# Heavy-chain edits to an antibody Fv against a HalOD1 domain

The site on the HalOD1 output domain-containing protein of an unclassified Halomarina mixes acidic side chains, nonpolar residues and exposed strand backbone. A binder must cover the nonpolar surface while compensating the polar groups that lose contact with water. Nothing was assayed, and all structures and effects on binding were computed.

Target sequence: MPSTDDPPDPLPAVYTASYDPGETPPSVALVLAVAEVEGVDPLELNDSLYASVDPECLDGLLRPRFDGTLRLDGHVSFRCCGYHVTVAGDGSITVSSAGCGCPE

Starting Fv: VH: EVQLLESGGGLVQPGGSLRLSCAASGFSLSSYQMSWVRQAPGKGLEWVSTIIGNRGRTYDAESVKGRFTISRDNSKNTLYLQMNSLRAEDTAVYYCAKLQSFISRGTLHFILQPWGQGTLVTVSS VL: QSALTQPRSVSGSPGQSVTISCTGTRSDVGGGNAVSWYQQHPGKAPKVIIYDNSKRASGVPDRFSGSKSGNTASLTISGLQAEDEADYYCSASASGRFLFGGGTKVTVL

Folding the sequences together gives this model.
């Protein structure tokens, strides 16, 4: 149980990016955004990131409707390795630091 | 609405130091996506430094690397540029700007919007 | 190390079209990279008007258009108006780094 003497959680660092869901699958956009936050090659992240979220499920939930309209209200949020990540069907991605010491 | 206001410019001798501030309102600098760009009088825009990522990773132009340090204080919602070992060629209006990221054609790209109004640094002996 | 090359100035009469070129290397301008354009009125901060080669920023009139072919990007202002008189900069980014062109002064005659 964490002590009340622990330093307060830092304000979450929030990295934001946009993508076009009609052009880029949400799962690809996710990897690119997190890789930029980590400062690593996106290929180095695929396995660890996709252990936290199924890319086919993410894409199926957030890709445009069959008539091309965006899912403006749709989003998926999850935690991975010290990040709180939100990917939205409106074309936004947010990566915030959760303050945990999740190993790489 | 997002606003950025630079301050801390002034006259300084070569070899001196100066710290610029950029106060943000309408959004939180906890986003860690900010740049400094400068413009010498009558000249074009020159990128100076960028802070990005959750751990505040930085990029510096070669002309200022080792002399300038970009940083932020989230409790004051303020971005800083510490400028050391100033030279005459550092004379410019310094703008802070928010970096926006977008993904296109399988890669990540960046633009700068919005910009502050600028603060003048004059390095003169 | 590469510079983006723009003409120093262009001019046109109201209602005419002007085009500003921005030439760089394959890695800076060509390939899959994204070129953006910034407008700066005298005494004011720049603002982005075109990004990702051809997309207009919010609130930018459709008389502003961008394109890219090979290693050259272009900004075209059609239906030139007095308020379009400003300096225009092309820009390219890689990671958190930016390159700017030297700027082009647009004069409305």
């Amino acid at each position: 149980m964490p002590s009340t003497d622990d330093p307060p959680d830092p304000l979450p660092a929030v990295y934001t990016a946009s993508y076009d869901p009609g052009e880029t699958p949400p799962s690809v956009a996710l990897v690119l955004a997190v890789a930029e936050v980590e400062g690593v090659d996106p290929l180095e992240l695929n396995d660890s990131l996709y252990a936290s979220v199924d890319p086919e499920c993410l894409d199926g939930l957030l890709r445009p409707r069959f008539d091309g309209t965006l899912r403006l209200d749709g989003h998926v949020s999850f935690r991975c390795c010290g990040y709180h990540v939100t990917v939205a069907g409106d074309g936004s991605i947010t990566v915030s630091s959760a303050g945990c010491g999740c190993p790489e | 609405e997002v606003q950025l206001l630079e301050s801390g410019g002034g006259l300084v001798q070569p070899g001196g130091s100066l710290r610029l501030s950029c106060a943000a309102s309408g959004f939180s600098l906890s986003s860690y996506q900010m740049s400094w760009v400068r413009q010498a009088p009558g000249k074009g825009l020159e990128w100076v430094s960028t802070i990005i990522g959750n751990r505040g990773r930085t990029y510096d132009a070669e002309s200022v690397k080792g002399r300038f340090t970009i940083s932020r204080d989230n409790s004051k919602n303020t971005l800083y540029l510490q400028m050391n070992s100033l030279r005459a060629e550092d004379t410019a209006v310094y703008y802070c700007a928010k970096l926006q990221s977008f993904i296109s054609r399988g890669t990540l790209h960046f633009i700068l919007q919005p910009w502050g109004q600028g603060t003048l640094v004059t390095v003169s002996s | 190390q590469s510079a983006l090359t723009q003409p120093r100035s262009v001019s046109g009469s109201p209602g005419q079209s002007v085009t500003i070129s921005c030439t760089g290397t394959r890695s800076d301008v060509g390939g899959g990279n994204a070129v953006s354009w910034y407008q700066q009125h005298p005494g004011k901060a720049p603002k982005v008007i075109i990004y990702d080669n051809s997309k207009r920023a919010s609130g930018v009139p459709d008389r502003f258009s961008g394109s890219k072919s090979g290693n050259t990007a272009s900004l075209t202002i059609s239906g030139l108006q007095a308020e379009d008189e400003a300096d225009y900069y092309c820009s390219a980014s890689a990671s958190g780094r930016f390159l700017f062109g030297g700027g082009t002064k647009v004069t409305v005659l």

Numbering is sequential along each chain. Initially, heavy-chain CDR-H1 lay along target Pro12 to Thr16, CDR-H2 faced target Glu36 to Gly39, and CDR-H3 paired with the target strand at Ser18.

## 1. Heavy-chain S104V, L108W and F110T

The mutant combining S104V, L108W and F110T scored far below the starting design, which remained the current lead. Heavy-chain Leu108 and Phe110 had rested against target Glu36, while Ser104 grazed target Glu23. Enlarging one contact residue and shrinking the other may have spoiled the fit, but the mutant could not be placed reliably.

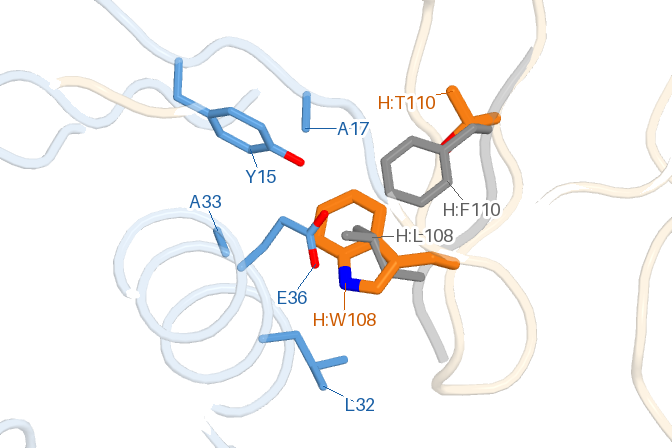
Heavy-chain L108W and F110T near target Tyr15, Leu32 and Glu36, with old side chains gray, new ones orange and target residues blue. These views use one predicted model apiece and draw its polar contacts as dashes; the text follows the consensus of the predictions, so the two can differ.

## 2. Heavy-chain G26K and S31L

G26K with S31L was predicted to be beneficial, and this mutant became the current lead. Heavy-chain Ser31 had only brushed the target, whereas Leu31 lay against target Ala13, Val14, Tyr15, Val37 and Ser96, plausibly burying nonpolar surface. Heavy-chain Lys26 just reached target Leu11. The pose shifted, and heavy-chain Tyr32 gained hydrogen bonds to the target backbone at Val14 and Thr16, although some packing was lost elsewhere.

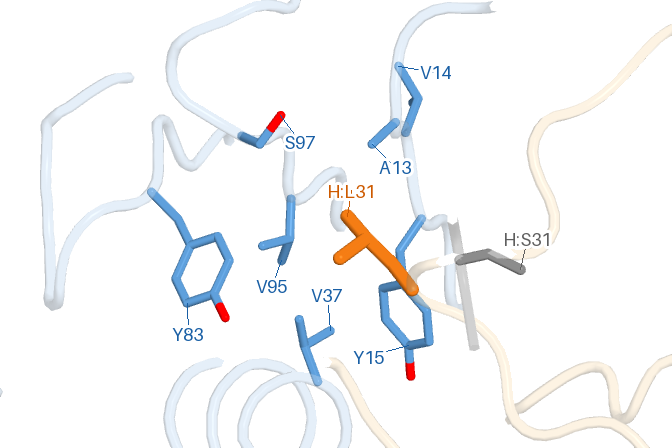
Heavy-chain S31L near target Ala13, Val14, Tyr15 and Val37, with the old binder superimposed on the new pose.

## 3. Heavy-chain L31S and G53N

Together, L31S and G53N scored far below the current lead. No dependable pose emerged. Losing the leucine's packing probably hurt, and asparagine may have crowded the glycine's place near target Glu36, Val37 and Gly39, but the effects were not separated.

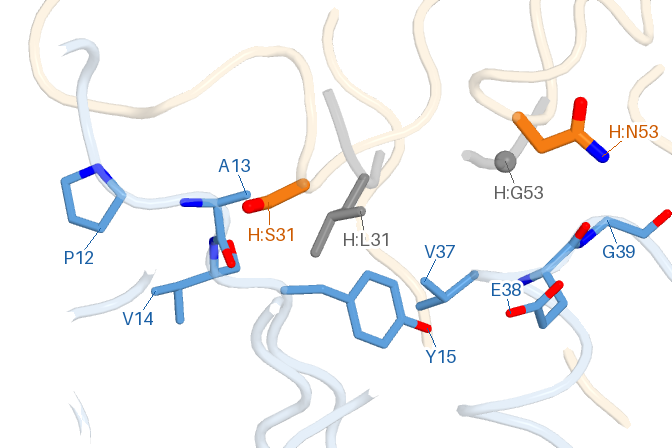
Heavy-chain L31S and G53N, superimposed on the earlier pose, near target Tyr15, Val37 and Gly39.

## 4. Heavy-chain G106S

G106S was predicted to be neutral and was not retained. Both residues hydrogen-bonded to target Thr24 through their backbone, an interaction that needs no particular side chain.

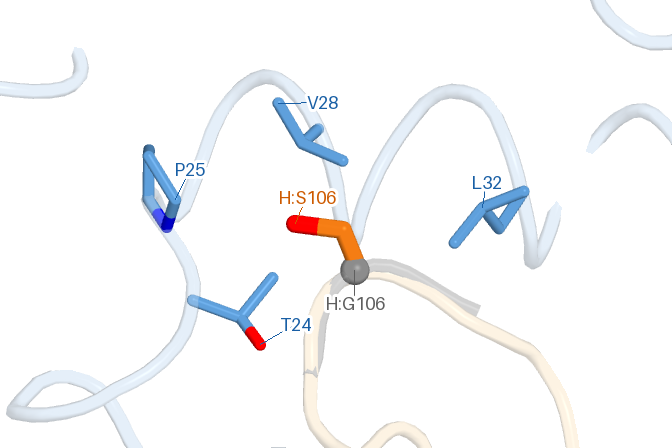
Heavy-chain G106S near target Thr24, Pro25 and Val28.

## 5. Heavy-chain I103L

I103L was predicted to be strongly deleterious. Heavy-chain Ile103 had paired with the backbone of target Ser18 and nestled among target Tyr19, Thr24, Ala29 and Leu32; the mutant had no reliable pose. Because leucine has the same size and similar hydrophobicity, isoleucine's β-branched shape, which also favors extended backbone, probably mattered.

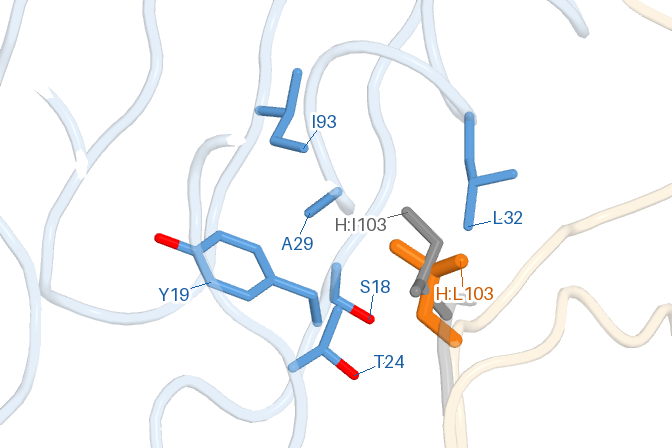
Heavy-chain I103L near target Ser18, Tyr19, Ala29 and Leu32.

## 6. Heavy-chain G53L and N54S

The mutant with G53L and N54S scored far below the current lead. Heavy-chain Asn54 had hydrogen-bonded to target Tyr83 and, backbone to backbone, to target Val37. Neither new residue kept a consistent contact, and heavy-chain Leu31 also lost target Val37, suggesting that the binder had loosened from this helix end.

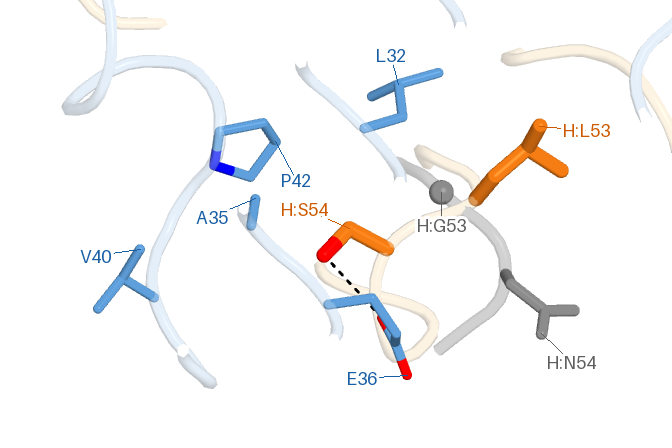
Heavy-chain G53L and N54S near target Ala35, Glu36 and Val40, with the old binder superimposed on the new pose.

## 7. Heavy-chain Q33P, N54H and Q100E

Combining Q33P, N54H and Q100E was predicted to be highly deleterious. The edits replaced a residue marginally touching target Glu36 and hydrogen-bond partners of target Tyr83 and the Thr16 backbone. With no trustworthy pose, the loss could not be assigned to any one of them.

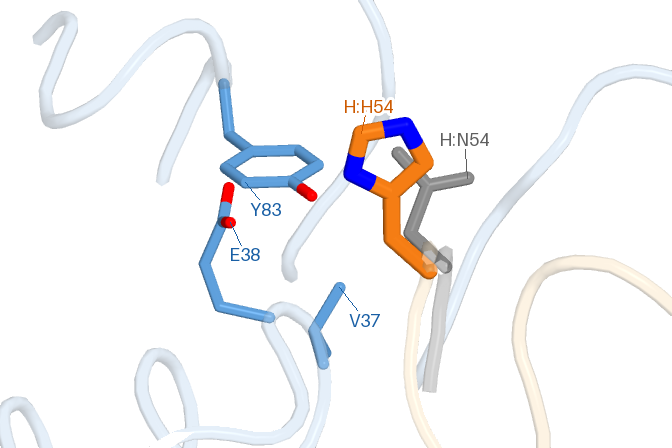
Heavy-chain N54H, superimposed on the earlier pose, near target Val37, Glu38 and Tyr83.

## 8. Heavy-chain Q100T and F102S

Q100T with F102S scored below the current lead. Heavy-chain Thr100 lost glutamine's hydrogen bond to the target Thr16 backbone, probably for lack of reach, while position 102 remained marginal to target Ser18. New contacts elsewhere in CDR-H3 evidently did not compensate.

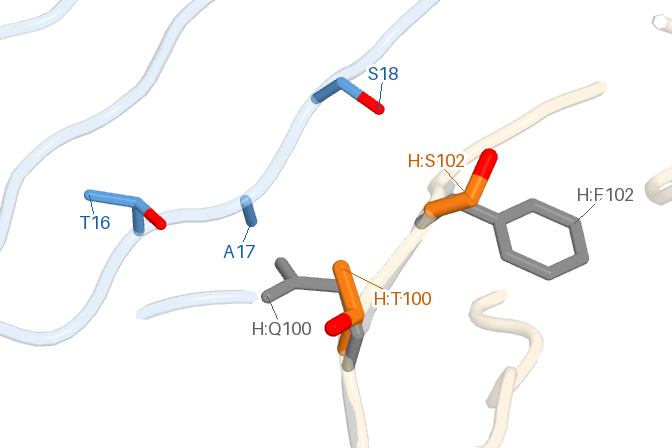
Heavy-chain Q100T and F102S near target Thr16, Ala17 and Ser18.

## 9. Heavy-chain S101A

S101A scored about level with the current lead and was not kept. Alanine gave up serine's hydrogen bonds to target Tyr15 and Glu36. Possibly offsetting this, heavy-chain Gln33 bonded to target Glu36 and heavy-chain Leu108 reached target Leu32.

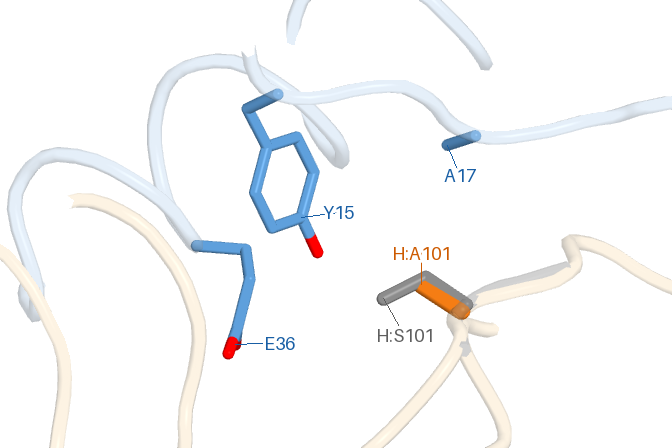
Heavy-chain S101A near target Tyr15, Ala17 and Glu36.

## 10. Heavy-chain I52R, N54R and Q113D

The mutant carrying I52R, N54R and Q113D scored above the current lead and replaced it. Where isoleucine had hardly made contact, heavy-chain Arg52 formed a salt bridge with target Glu36. Heavy-chain Arg54 kept asparagine's bonds to target Val37 and Tyr83 and added a salt bridge with Glu38. Heavy-chain position 113 stayed clear of the target. Charge complementarity was the likely explanation, although no edit was tested alone.

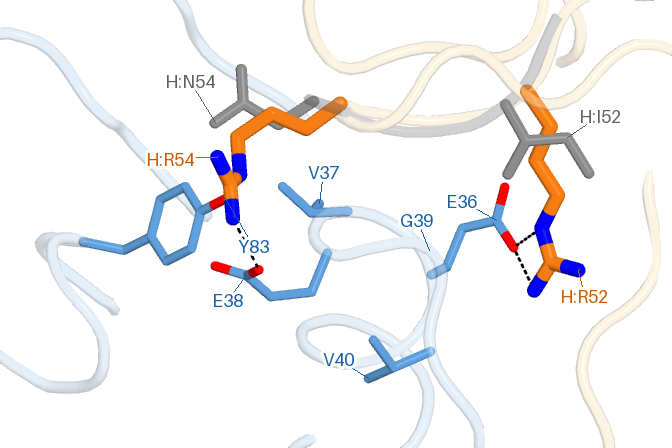
Heavy-chain I52R and N54R near target Glu36, Glu38 and Tyr83.

## 11. Heavy-chain R52Y

R52Y was predicted to be neutral, so arginine stayed. Tyrosine exchanged the salt bridge for hydrogen bonds to the side chain and backbone of target Glu36, and lay against Glu36 and Gly39. A positive charge therefore appeared dispensable here.

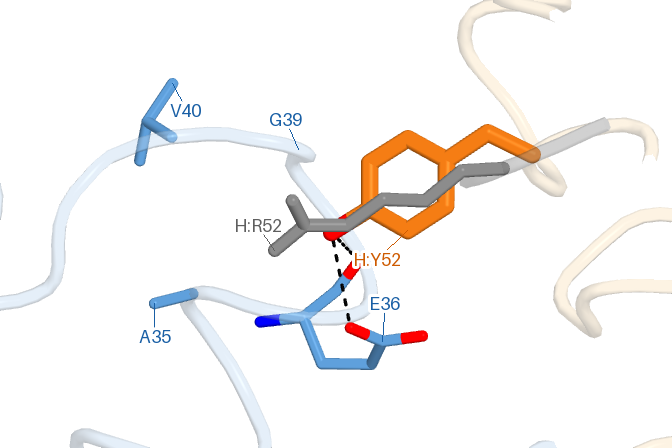
Heavy-chain R52Y near target Glu36 and Gly39.

## 12. Heavy-chain S101Q, I103L and R105K

S101Q, I103L and R105K together scored far below the current lead. Heavy-chain Gln101 and Lys105 preserved hydrogen bonds to target Tyr15 and Glu23, respectively, while heavy-chain Leu103 lost target Thr24. These modest changes did not explain so large a drop, but mutant 5 made I103L the likeliest cause.

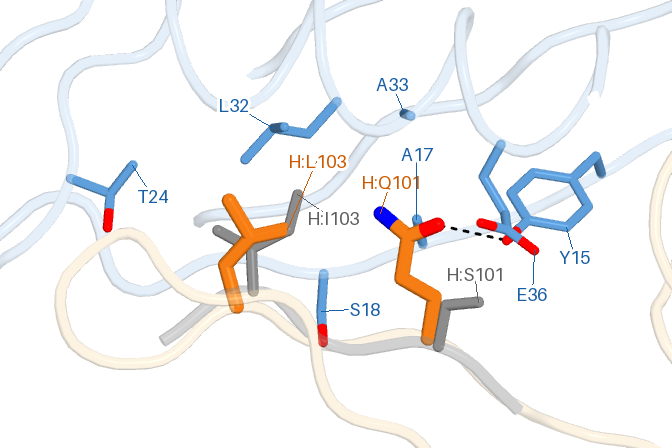
Heavy-chain S101Q and I103L near target Tyr15, Ser18, Thr24 and Leu32.

## 13. Heavy-chain Q33P

Q33P was predicted to be beneficial and was carried forward. Proline lost glutamine's hydrogen bond to target Glu36 and only skimmed Tyr15 and Glu36, so the contacts did not account for the gain. It may have stiffened CDR-H1 in a suitable shape. Mutant 7, which contained this edit among others on an earlier lead, had given no sign of its value.

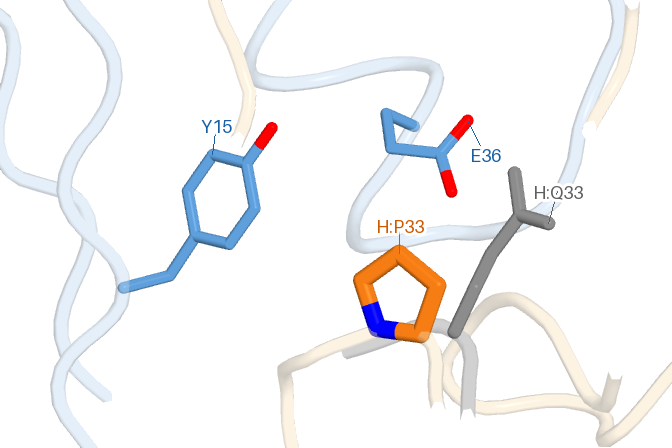
Heavy-chain Q33P near target Tyr15 and Glu36.

## 14. Heavy-chain K26G

The reversion K26G scored about the same as the current lead, which kept its lysine. Either residue only grazed target Leu11, suggesting that S31L had supplied the gain in mutant 2.

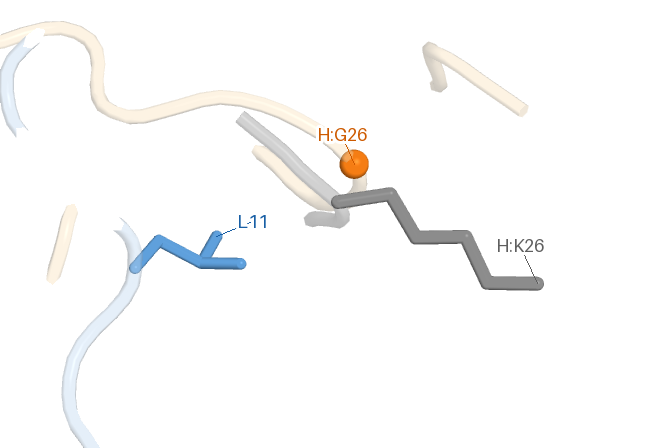
Heavy-chain K26G near target Leu11.

## 15. Heavy-chain L108Y

L108Y was predicted to be strongly deleterious. Tyrosine retained leucine's contacts with target Leu32 and Glu36, reached Ala33 and hydrogen-bonded to Tyr15. However, heavy-chain Ser101 and Tyr32 lost packing against target Tyr15 and Val14, respectively. The larger ring may have gained contacts at its neighbors' expense.

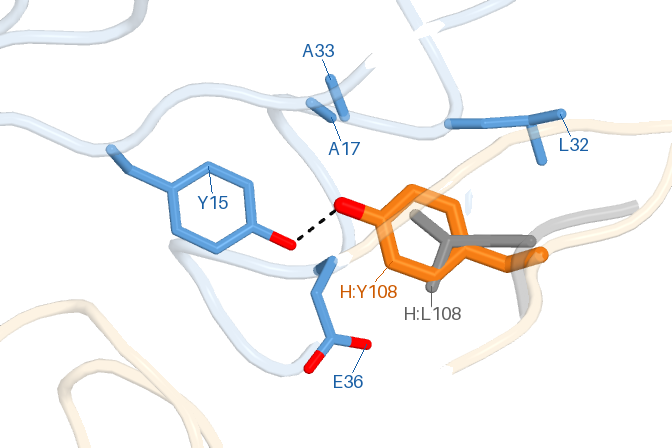
Heavy-chain L108Y near target Tyr15, Leu32, Ala33 and Glu36.

## 16. Heavy-chain S28Y, R52Y and S101D

The mutant with S28Y, R52Y and S101D scored far below the current lead. Heavy-chain Tyr28 lay more fully against target Leu11, Pro12 and Ala13, but heavy-chain Tyr52 scarcely reached target Glu36. That glutamate lost its salt bridge and gained an acidic neighbor in heavy-chain Asp101, while light-chain Asp52 approached target Glu23. Since R52Y alone had been neutral, charge repulsion was a plausible cause.

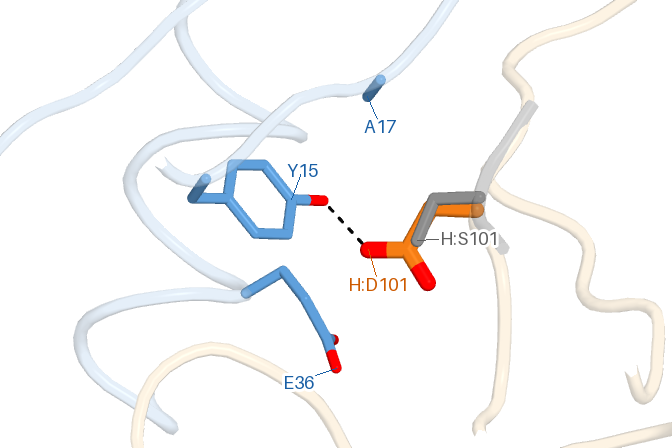
Heavy-chain S101D near target Tyr15, Ala17 and Glu36.

## Final design and target preferences

Mutant 13 was the best design and scored far above the start, with a confidently predicted interface. It carried heavy-chain G26K, S31L, Q33P, I52R, N54R and Q113D.

Final Fv: VH: EVQLLESGGGLVQPGGSLRLSCAASKFSLSLYPMSWVRQAPGKGLEWVSTIRGRRGRTYDAESVKGRFTISRDNSKNTLYLQMNSLRAEDTAVYYCAKLQSFISRGTLHFILDPWGQGTLVTVSS VL: QSALTQPRSVSGSPGQSVTISCTGTRSDVGGGNAVSWYQQHPGKAPKVIIYDNSKRASGVPDRFSGSKSGNTASLTISGLQAEDEADYYCSASASGRFLFGGGTKVTVL

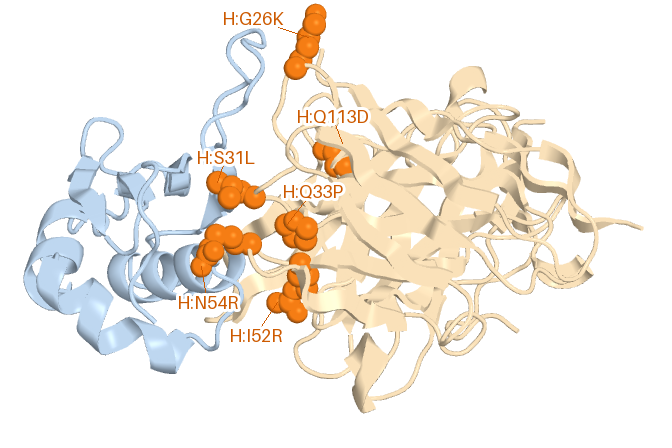
The final complex, with the target pale blue, the binder pale orange and side chains differing from the start as orange spheres.

The predictions favored a heavy-chain interface with two nonpolar anchors: Leu31 against target Ala13 to Tyr15 and Val37, and Ile103 among target Tyr19, Thr24, Ala29 and Leu32. Heavy-chain Tyr32, Gln100, Ser101 and Ile103 hydrogen-bonded to the target's strand backbone, while heavy-chain Leu108 and Phe110 covered target Glu36. Target Glu36 and Glu38 were suited by arginines at heavy-chain positions 52 and 54, with tyrosine tolerated at 52 as a single edit. Proline was preferred to glutamine at heavy-chain position 33.

The predictions argued most clearly against heavy-chain Leu103 and Tyr108. On evidence from combined edits only, they also disfavored enlarging heavy-chain Gly53, shortening heavy-chain Gln100 and placing an acidic side chain near target Glu36.